Substitutions in a minibinder against a Clostridioides DUF4116 domain-containing protein

The target is a DUF4116 domain-containing protein from Clostridioides, or possibly one domain of it.

Target sequence: MNKYEADLKMVKEDGYYLRTVKKQNYELCLQAIDNWGPAIQFIRWKTINLSKLQRNNLYKKAVSKDGELLKYVKKQTEEICLLAVRENPWALIHVKRQTERICIEAVKQWGTILQFVKKQTPKICLEAVKQNSFALYYVKKQFEEVCIEAVKQDGDALKYIKKQTKELCLRAIENDVCSLQYVKWAELNLTEFEVDEIYKFALTQTSRALTYIKNKDKYIKMFNIKFSKNNRKVTAINIDGEWLFTIGCQENITKDEFMKRIYNEGGGFDLKAGKNVHRQEYLVFLDQFPDKEAV

Starting binder sequence: MRLFLSFESRRGVKNAEYIYQDLIRQVQFRSDDLSEEEAEKLAEEVIEEARRRMKAQGRKDTDFKALEKIIQEVMDAYLAER

Computed backbone of the complex, before any changes:
């Protein structure tokens, strides 16, 4: 076996052996990298006579096995960077010339890699936030579409939107009523009517929105319905002229639904009794509220 | 993050550290009532559980797309329990 054939056998078994080879060629390098990707760092690029195509093929083989090996690639192309980032999205930190295509490939796999994108475009930011709404934390210029996407996934993303709009607030609240706590009321310059619209929207989602409303008394009345030995708490809210009640496990029921419940055969709100023993007390309570009227 | 390095020692320390720091930030963002020490502890627990689930599924920790999804699932579950 001649020296070349011996060297070729050795690199096929152990790519580290390439480090000791005095006269390297394309096939030896290719086989060494095939065995062990990090062998690429031992290639003597100045003394080996490789075509551009051969060099790029060696780079591609290395980064396809391990994207971190992009750090050893001196002459990066977009294709080589894409291969590296597809294998490992964190290889983006080694990309010298980031293109939109390379950045999108990285953030589609791991959105918060956006923090390492040097020039953010709307497309890159949107793909990052689609992957993980927290990526909005790293968006330098928050354009409307990326903010909408973030709150669509997680209403609490409203917390880090620098310039909120009424639409963003409504979308965030639709996702999670608790996001109401993050509305920047002073910056929005909303009319009293628009503020009422937001609060009423939140209240139609759940009465628990009241914990985030400054002017509760405008929207809510609390009652204790007294029975001979106990009390029952009822919360009533008025939305556009209709009273909605929260009692026991029933949330935002209408007066009609309340009436049906106290007349049902299963005991109203006290199911153990088999009939509603407190019906008269509930009727007296409900009589103070008008029926829904046609507008 | 030495846990990732013990599995993928040739991938470099810096990637594991970026993942860990990124998780601490996400935990703090989603639970602003946690101290820095509590957020670090929770991030470590999330990583450990995510690694365990990856192994149970026969997946390598270098399957970053799967790892990211499992991390998010674990974080959602742990924060919901609070």
């Amino acid at each position: 076996m001649n020296k070349y054939e011996a060297d070729l056998k050795m690199v096929k078994e152990d790519g580290y052996y390439l480090r000791t080879v005095k006269k390297q060629n394309y096939e030896l390098c290719l086989q060494a990298i095939d065995n062990w990707g990090p062998a690429i760092q031992f290639i003597r690029w100045k003394t080996i006579n490789l075509s551009k195509l051969q060099r790029n093929n060696l780079y591609k083989k290395a980064v396809s096995k391990d994207g971190e090996l992009l750090k050893y690639v001196k002459k990066q192309t977009e294709e080589i960077c894409l291969l590296a980032v597809r294998e490992n999205p964190w290889a983006l930190i080694h990309v010298k010339r980031q293109t939109e295509r390379i950045c999108i490939e990285a953030v589609k796999q791991w959105g918060t890699i956006l923090q390492f994108v040097k020039k953010q475009t709307p497309k890159i930011c949107l793909e990052a936030v689609k992957q993980n709404s927290f990526a909005l934390y790293y968006v330098k210029k928050q354009f409307e579409e990326v903010c909408i996407e973030a709150v669509k996934q997680d209403g609490d993303a409203l917390k880090y939107i620098k310039k909120q709009t009424k639409e963003l607030c409504l979308r965030a609240i639709e996702n999670d009523v608790c996001s109401l706590q993050y509305v920047k009321w002073a910056e929005l310059n909303l009319t009293e009517f628009e503020v009422d619209e937001i609060y009423k929207f939140a209240l139609t989602q759940t009465s628990r929105a009241l914990t985030y409303i400054k002017n509760k008394d405008k929207y809510i009345k609390m009652f204790n319905i007294k029975f001979s030995k106990n009390n029952r708490k009822v919360t009533a809210i008025n939305i556009d002229g209709e009273w909605l009640f929260t009692i026991g496990c029933q949330e935002n029921i209408t007066k009609d639904e309340f009436m049906k419940r106290i007349y049902n055969e299963g005991g109203g709100f006290d199911l153990k009794a088999g009939k509603n023993v407190h019906r008269q007390e509930y009727l007296v309570f409900l009589d103070q509220f008008p029926d829904k009227e046609a507008v | 993050m030495r846990l990732f390095l013990s599995f993928e020692s040739r991938r470099g320390v810096k990637n594991a550290e970026y993942i860990y720091q990124d998780l601490i930030r996400q935990v703090q963002f989603r639970s602003d009532d946690l101290s820095e020490e509590e957020a670090e502890k929770l991030a470590e627990e999330v990583i450990e559980e995510a690694r365990r689930r990856m192994k149970a599924q026969g997946r390598k920790d270098t399957d970053f797309k799967a790892l990211e999804k499992i991390i998010q699932e674990v974080m959602d579950a742990y924060l919901a329990e609070r």

All structures and binding outcomes here are computational predictions, and none has been measured.

The first mutant, R25F, replaces an arginine in binder helix 1 that hydrogen-bonds to target Y138. Predicted affinity decreases relative to the parent, the best design so far. The phenylalanine rests against target F134 and Y137 but cannot form the hydrogen bond, and binder I71 loses contact with target W110. The added aromatic packing apparently does not repay these losses.

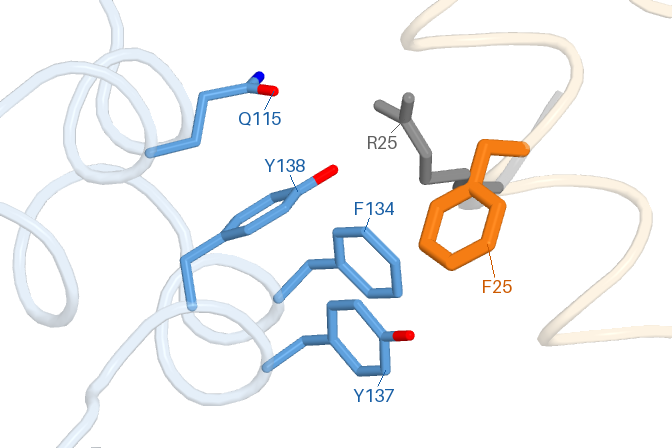
R25F with target F134, Y137 and Y138; in close-ups the old side chain is gray, the new one orange and target residues blue. Here and below, any dashes link polar atoms that lie close in one sampled model; only those that persist from model to model count as bonds in the text.

R25Q exchanges the same Y138-bonded arginine for a shorter, neutral amide. The predicted effect is negative. Glutamine touches target F134 and hydrogen-bonds to Y137 instead, suggesting that polarity alone does not replace arginine's reach or charge.

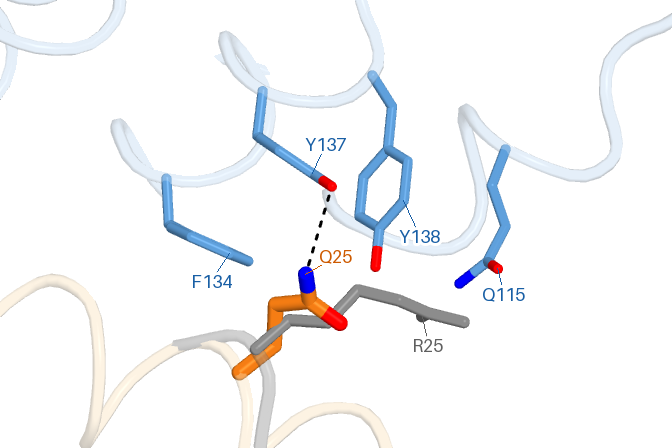
R25Q with target Q115, F134, Y137 and Y138.

N15S/E68Q alters binder N15 in helix 1, which grazes target E68, N88 and W90, and binder E68 in helix 3, which lies against target W110 and hydrogen-bonds to Q131 and N132. This mutant is a poorer predicted binder. S15 gains hydrogen bonds to target E68 and N88 and packs against W90, while Q68 keeps W110 and Q131 but loses N132. Neither substitution can be singled out as the cause.

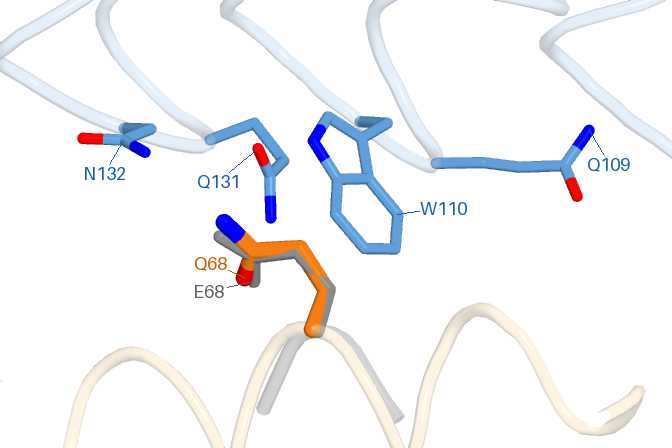
E68Q with target W110, Q131 and N132.

D32M replaces a binder loop aspartate that forms a salt bridge with target K159. Predicted affinity is essentially unchanged. Methionine only brushes the lysine, so the salt bridge seems to contribute little, as is common for exposed ion pairs.

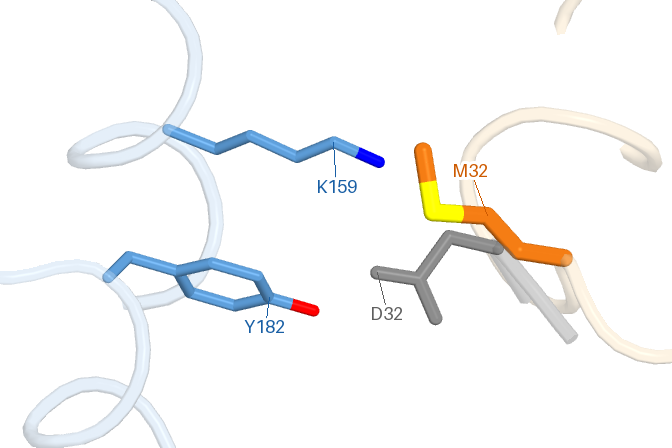
D32M with target K159 and Y182.

L67M/E68I changes two helix 3 residues that contact target W110, the glutamate also bonding to Q131 and N132. The calculation strongly disfavors it. I68 packs against target W90 and W110 but forms no hydrogen bonds, M67 has no stable contact, and binder F64 loses W110. Disturbed packing around this tryptophan and the missing polar group may both contribute.

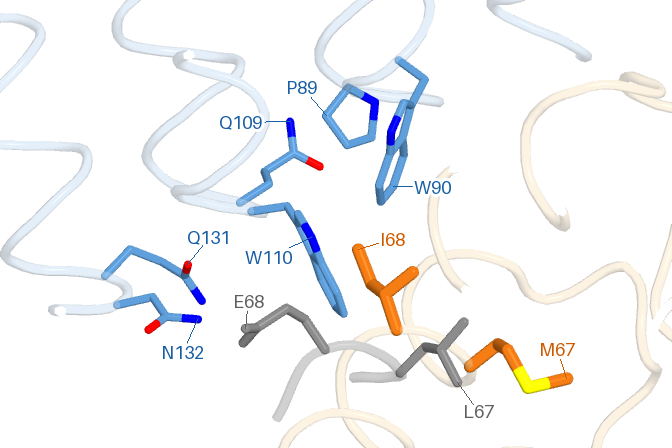
L67M/E68I with target W90, W110, Q131 and N132.

Q26K replaces a helix 1 glutamine that hydrogen-bonds to target N132 and leans on F134. Predicted affinity falls. Lysine retains only the F134 contact, and binder I71 loses target W110. A charged amine may suit this partly aromatic site less well than a neutral side chain.

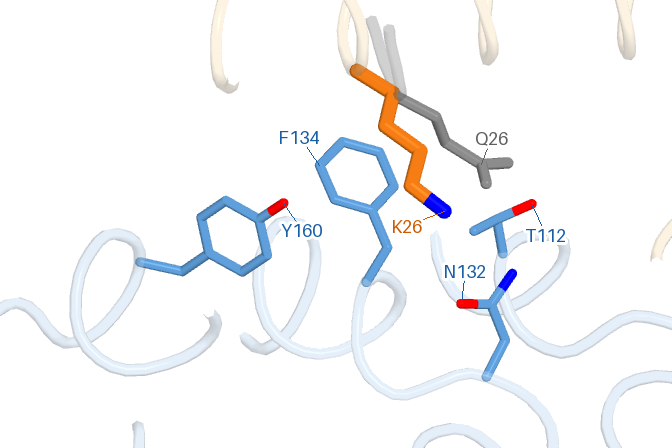
Q26K with target T112, N132, F134 and Y160.

R25Y puts tyrosine in place of the arginine bonded to target Y138. The result is a poorer predicted binder. Y25 lies against a different patch, target W90, I93 and F116, and binder I71 again loses W110. This suggests a shifted binding pose rather than a local replacement of the arginine's contact.

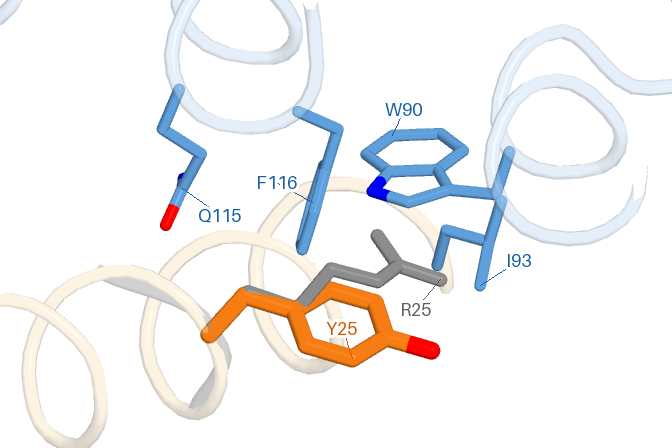
R25Y with target W90, I93, Q115 and F116, the parent superimposed on the mutant's pose.

Q26T/F29V shortens two helix 1 residues: Q26, which contacts target N132 and F134, and F29, which packs against target F134 and Y160. The predicted effect is strongly negative. The mutant cannot be placed reliably on the target, so its contacts are unknown. Shrinking both neighbors of F134 at once may leave too little to anchor this end of the helix.

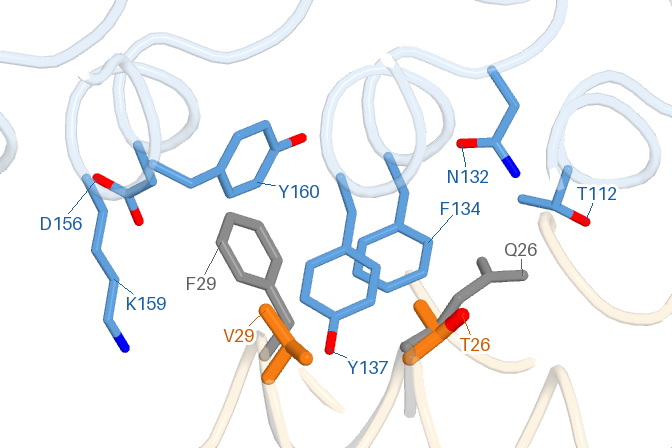
Q26T/F29V superimposed on the parent's pose, with target N132, F134 and Y160.

R11F/F29S replaces helix 1 residues R11, salt-bridged to target D66 and E87, and F29, seated against target F134 and Y160. The calculation finds little difference from the parent. F11 only skims target E68 and N88. S29 contacts and hydrogen-bonds to Y160 and makes a backbone hydrogen bond with K159, while binder R25 gains packing against target Y137. Neither original side chain appears indispensable, although gains and losses may cancel.

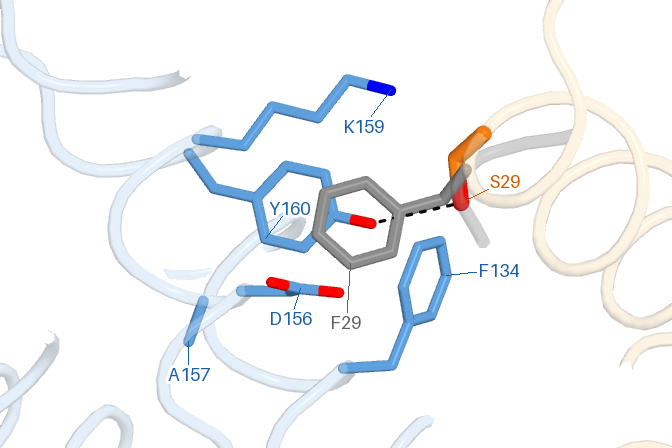
F29S with target F134, K159 and Y160.

Q26N removes one methylene from the glutamine that touches target F134 and bonds to N132. Predicted affinity decreases sharply. Asparagine keeps F134 but loses the hydrogen bond, and binder R25 gains contact with target Y137. Because the amide is retained, side-chain length probably matters here, though the contacts do not fully explain so large a drop.

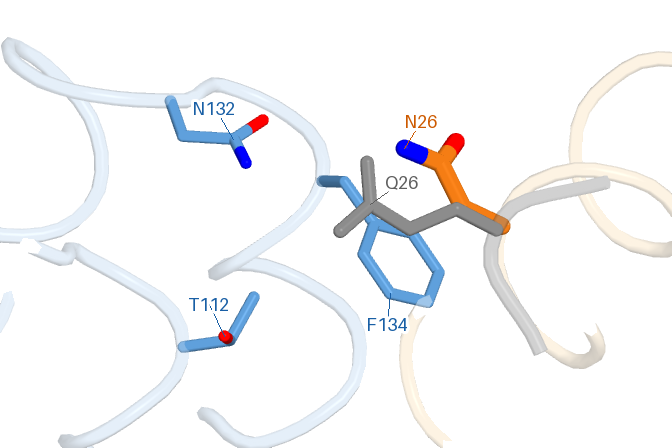
Q26N with target T112, N132 and F134.

R10E/D22E changes two helix 1 residues: R10, which has no persistent target contact, and D22, which touches and hydrogen-bonds to target T112. It is disfavored by the calculation. E10 remains uninvolved. E22 packs against T112 and Y138 and shifts its hydrogen bonding to Q115 and Y138. Binder F29 gains a backbone hydrogen bond with target Y160, while binder E68 loses its bond to Q131. The shorter acid may fit T112 better, but the charge reversal at position 10 could also matter.

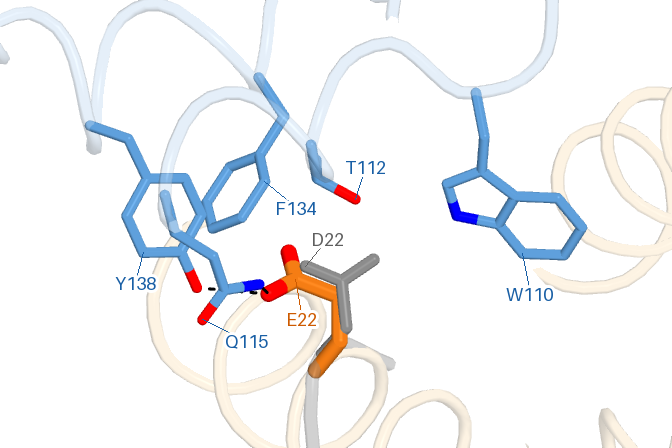
D22E with target T112, Q115 and Y138.

F29V/K65P replaces helix 1 F29, packed against target F134 and Y160, and binder K65 in helix 3, which has only marginal contact with target Q109. Predicted affinity increases, and this mutant becomes the parent. V29 keeps both aromatic partners, adds Y137 and makes a backbone hydrogen bond with K159, while P65 packs against Q109. Binder R30 and Q72 gain contact with target F134 and N132, respectively, although R25 loses its Y138 bond, which is evidently not essential.

Valine may let helix 1 sit closer, and proline may stiffen its part of helix 3, but their contributions cannot be separated. Since F29V is tolerated here, the loss with Q26T/F29V more likely reflects Q26T or that particular pairing.

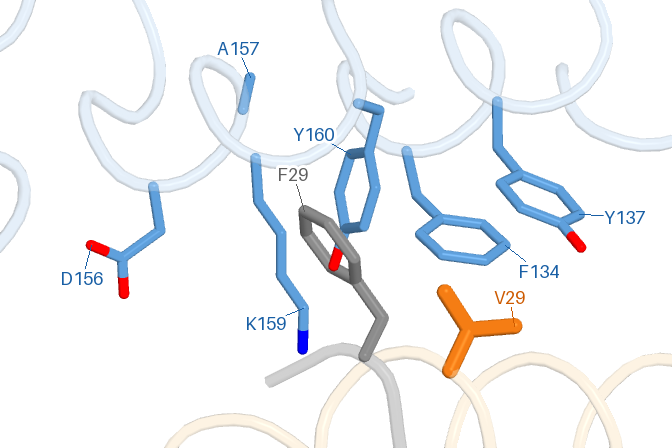
F29V with target F134, Y137, K159 and Y160.

E68S, made on the F29V/K65P parent, replaces the helix 3 glutamate that contacts target W110 and bonds to Q131 and N132. The predicted effect is positive, and the substitution is carried forward. Serine preserves the W110 contact and the Q131 bond without bonding to N132. A small, uncharged hydroxyl may fit beside the tryptophan at a lower desolvation cost. Loss of the N132 bond is therefore unlikely, by itself, to explain the N15S/E68Q result.

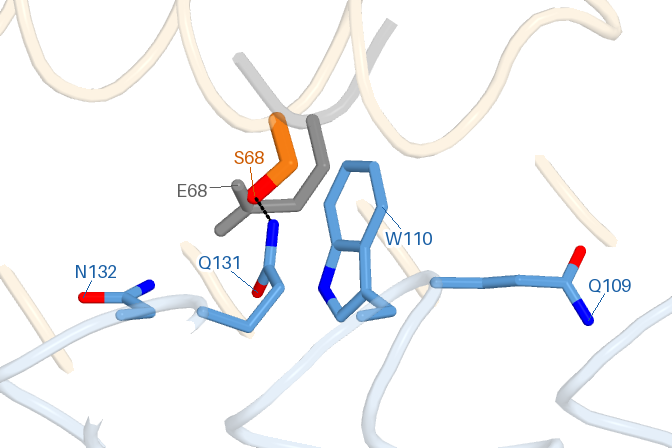
E68S with target W110, Q131 and N132.

K14N/D22Y alters helix 1 residues K14, in slight contact with target E68, and D22, which in the current parent hydrogen-bonds to target W110 and T112. The mutant is a much poorer predicted binder. N14 remains peripheral. Y22 packs against W90, T112 and Q115 and keeps the T112 bond, but loses the one to W110. Binder V29 and D32 lose their interactions with target K159, F64 trades target W90 for N88, and Q72 gains a bond to N132. The bulky ring probably displaces the helix, though a role for K14N is not excluded.

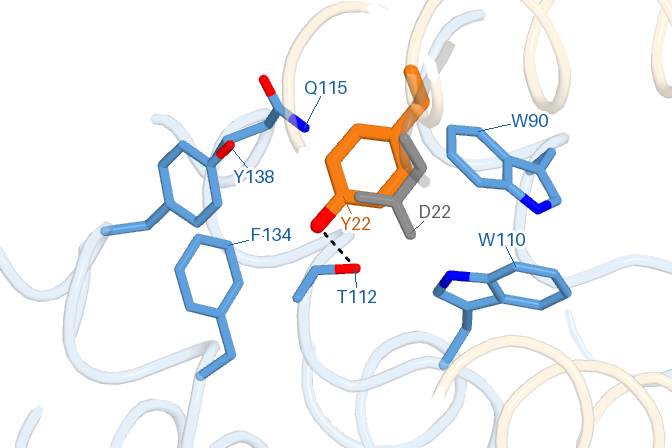
D22Y with target W90, W110, T112 and Q115.

Q26M/F64L replaces helix 1 Q26, which in this parent only packs against target F134, and helix 3 F64, which lies against target P89, W90 and W110. The predicted effect is neutral, and the parent is retained. Both new side chains keep those contacts. Target E87 switches its salt bridge from binder R11 to K14, and the ion pair between binder D32 and target K159 is lost. Methionine's glutamine-like length and leucine's hydrophobicity appear sufficient, at least together.

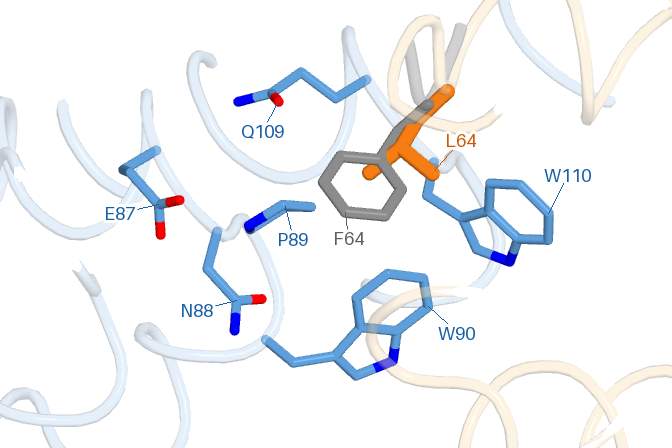
F64L with target P89, W90 and W110.

Y18V/I19L changes helix 1 residues Y18, packed against target W90 and I93, and I19, which contacts target W90 and W110. Predicted affinity declines. V18 keeps W90 but exchanges I93 for F116, L19 retains both tryptophans, and binder D22 gains a bond to target Q115. Valine probably covers this hydrophobic patch less fully than tyrosine, although leucine's different branching could contribute.

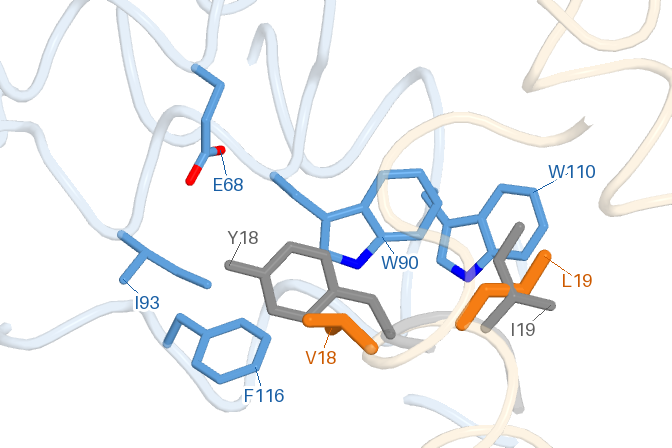
Y18V/I19L with target W90, I93, W110 and F116.

The best design overall is F29V/K65P/E68S, a better predicted binder than the starting sequence, with a confidently modelled interface.

Final binder sequence: MRLFLSFESRRGVKNAEYIYQDLIRQVQVRSDDLSEEEAEKLAEEVIEEARRRMKAQGRKDTDFPALSKIIQEVMDAYLAER

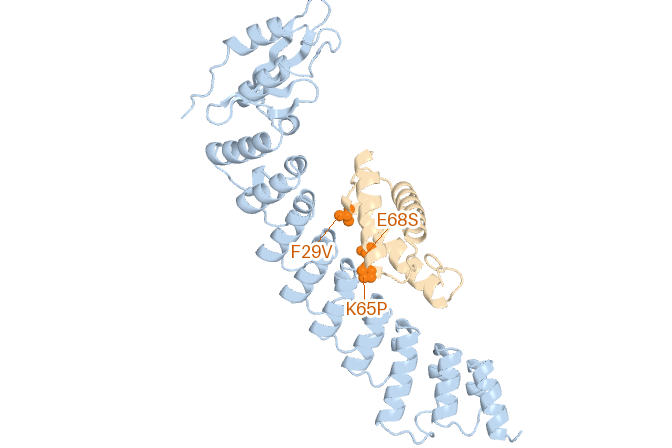
The final complex, with the target pale blue, the binder pale orange and the substituted side chains as orange spheres.

The predictions favor a binder that covers two aromatic patches on the target. Around target W90 and W110, they favor hydrophobic side chains at binder positions 18, 19, 64, 67 and 71, with leucine apparently able to stand in for F64. Small polar residues complete this patch: D22 bonds to target W110 and T112, and S68 to Q131. Around target F134, Y137 and Y160, the calculations favor a compact V29, together with P65 against target Q109 in helix 3, and a neutral side chain of glutamine's length at position 26. Arginine is preferred at position 25, at least in the starting design, while the salt bridges from binder R11 and D32 seem less important.

The predictions argue against shortening or adding positive charge at position 26 and against aromatic residues or glutamine at 25. With less certainty, because these were paired substitutions, they also disfavor enlarging D22, shrinking Y18 and combining M67 with I68. New contacts alone do not signal higher predicted affinity, as several disfavored mutants gain them.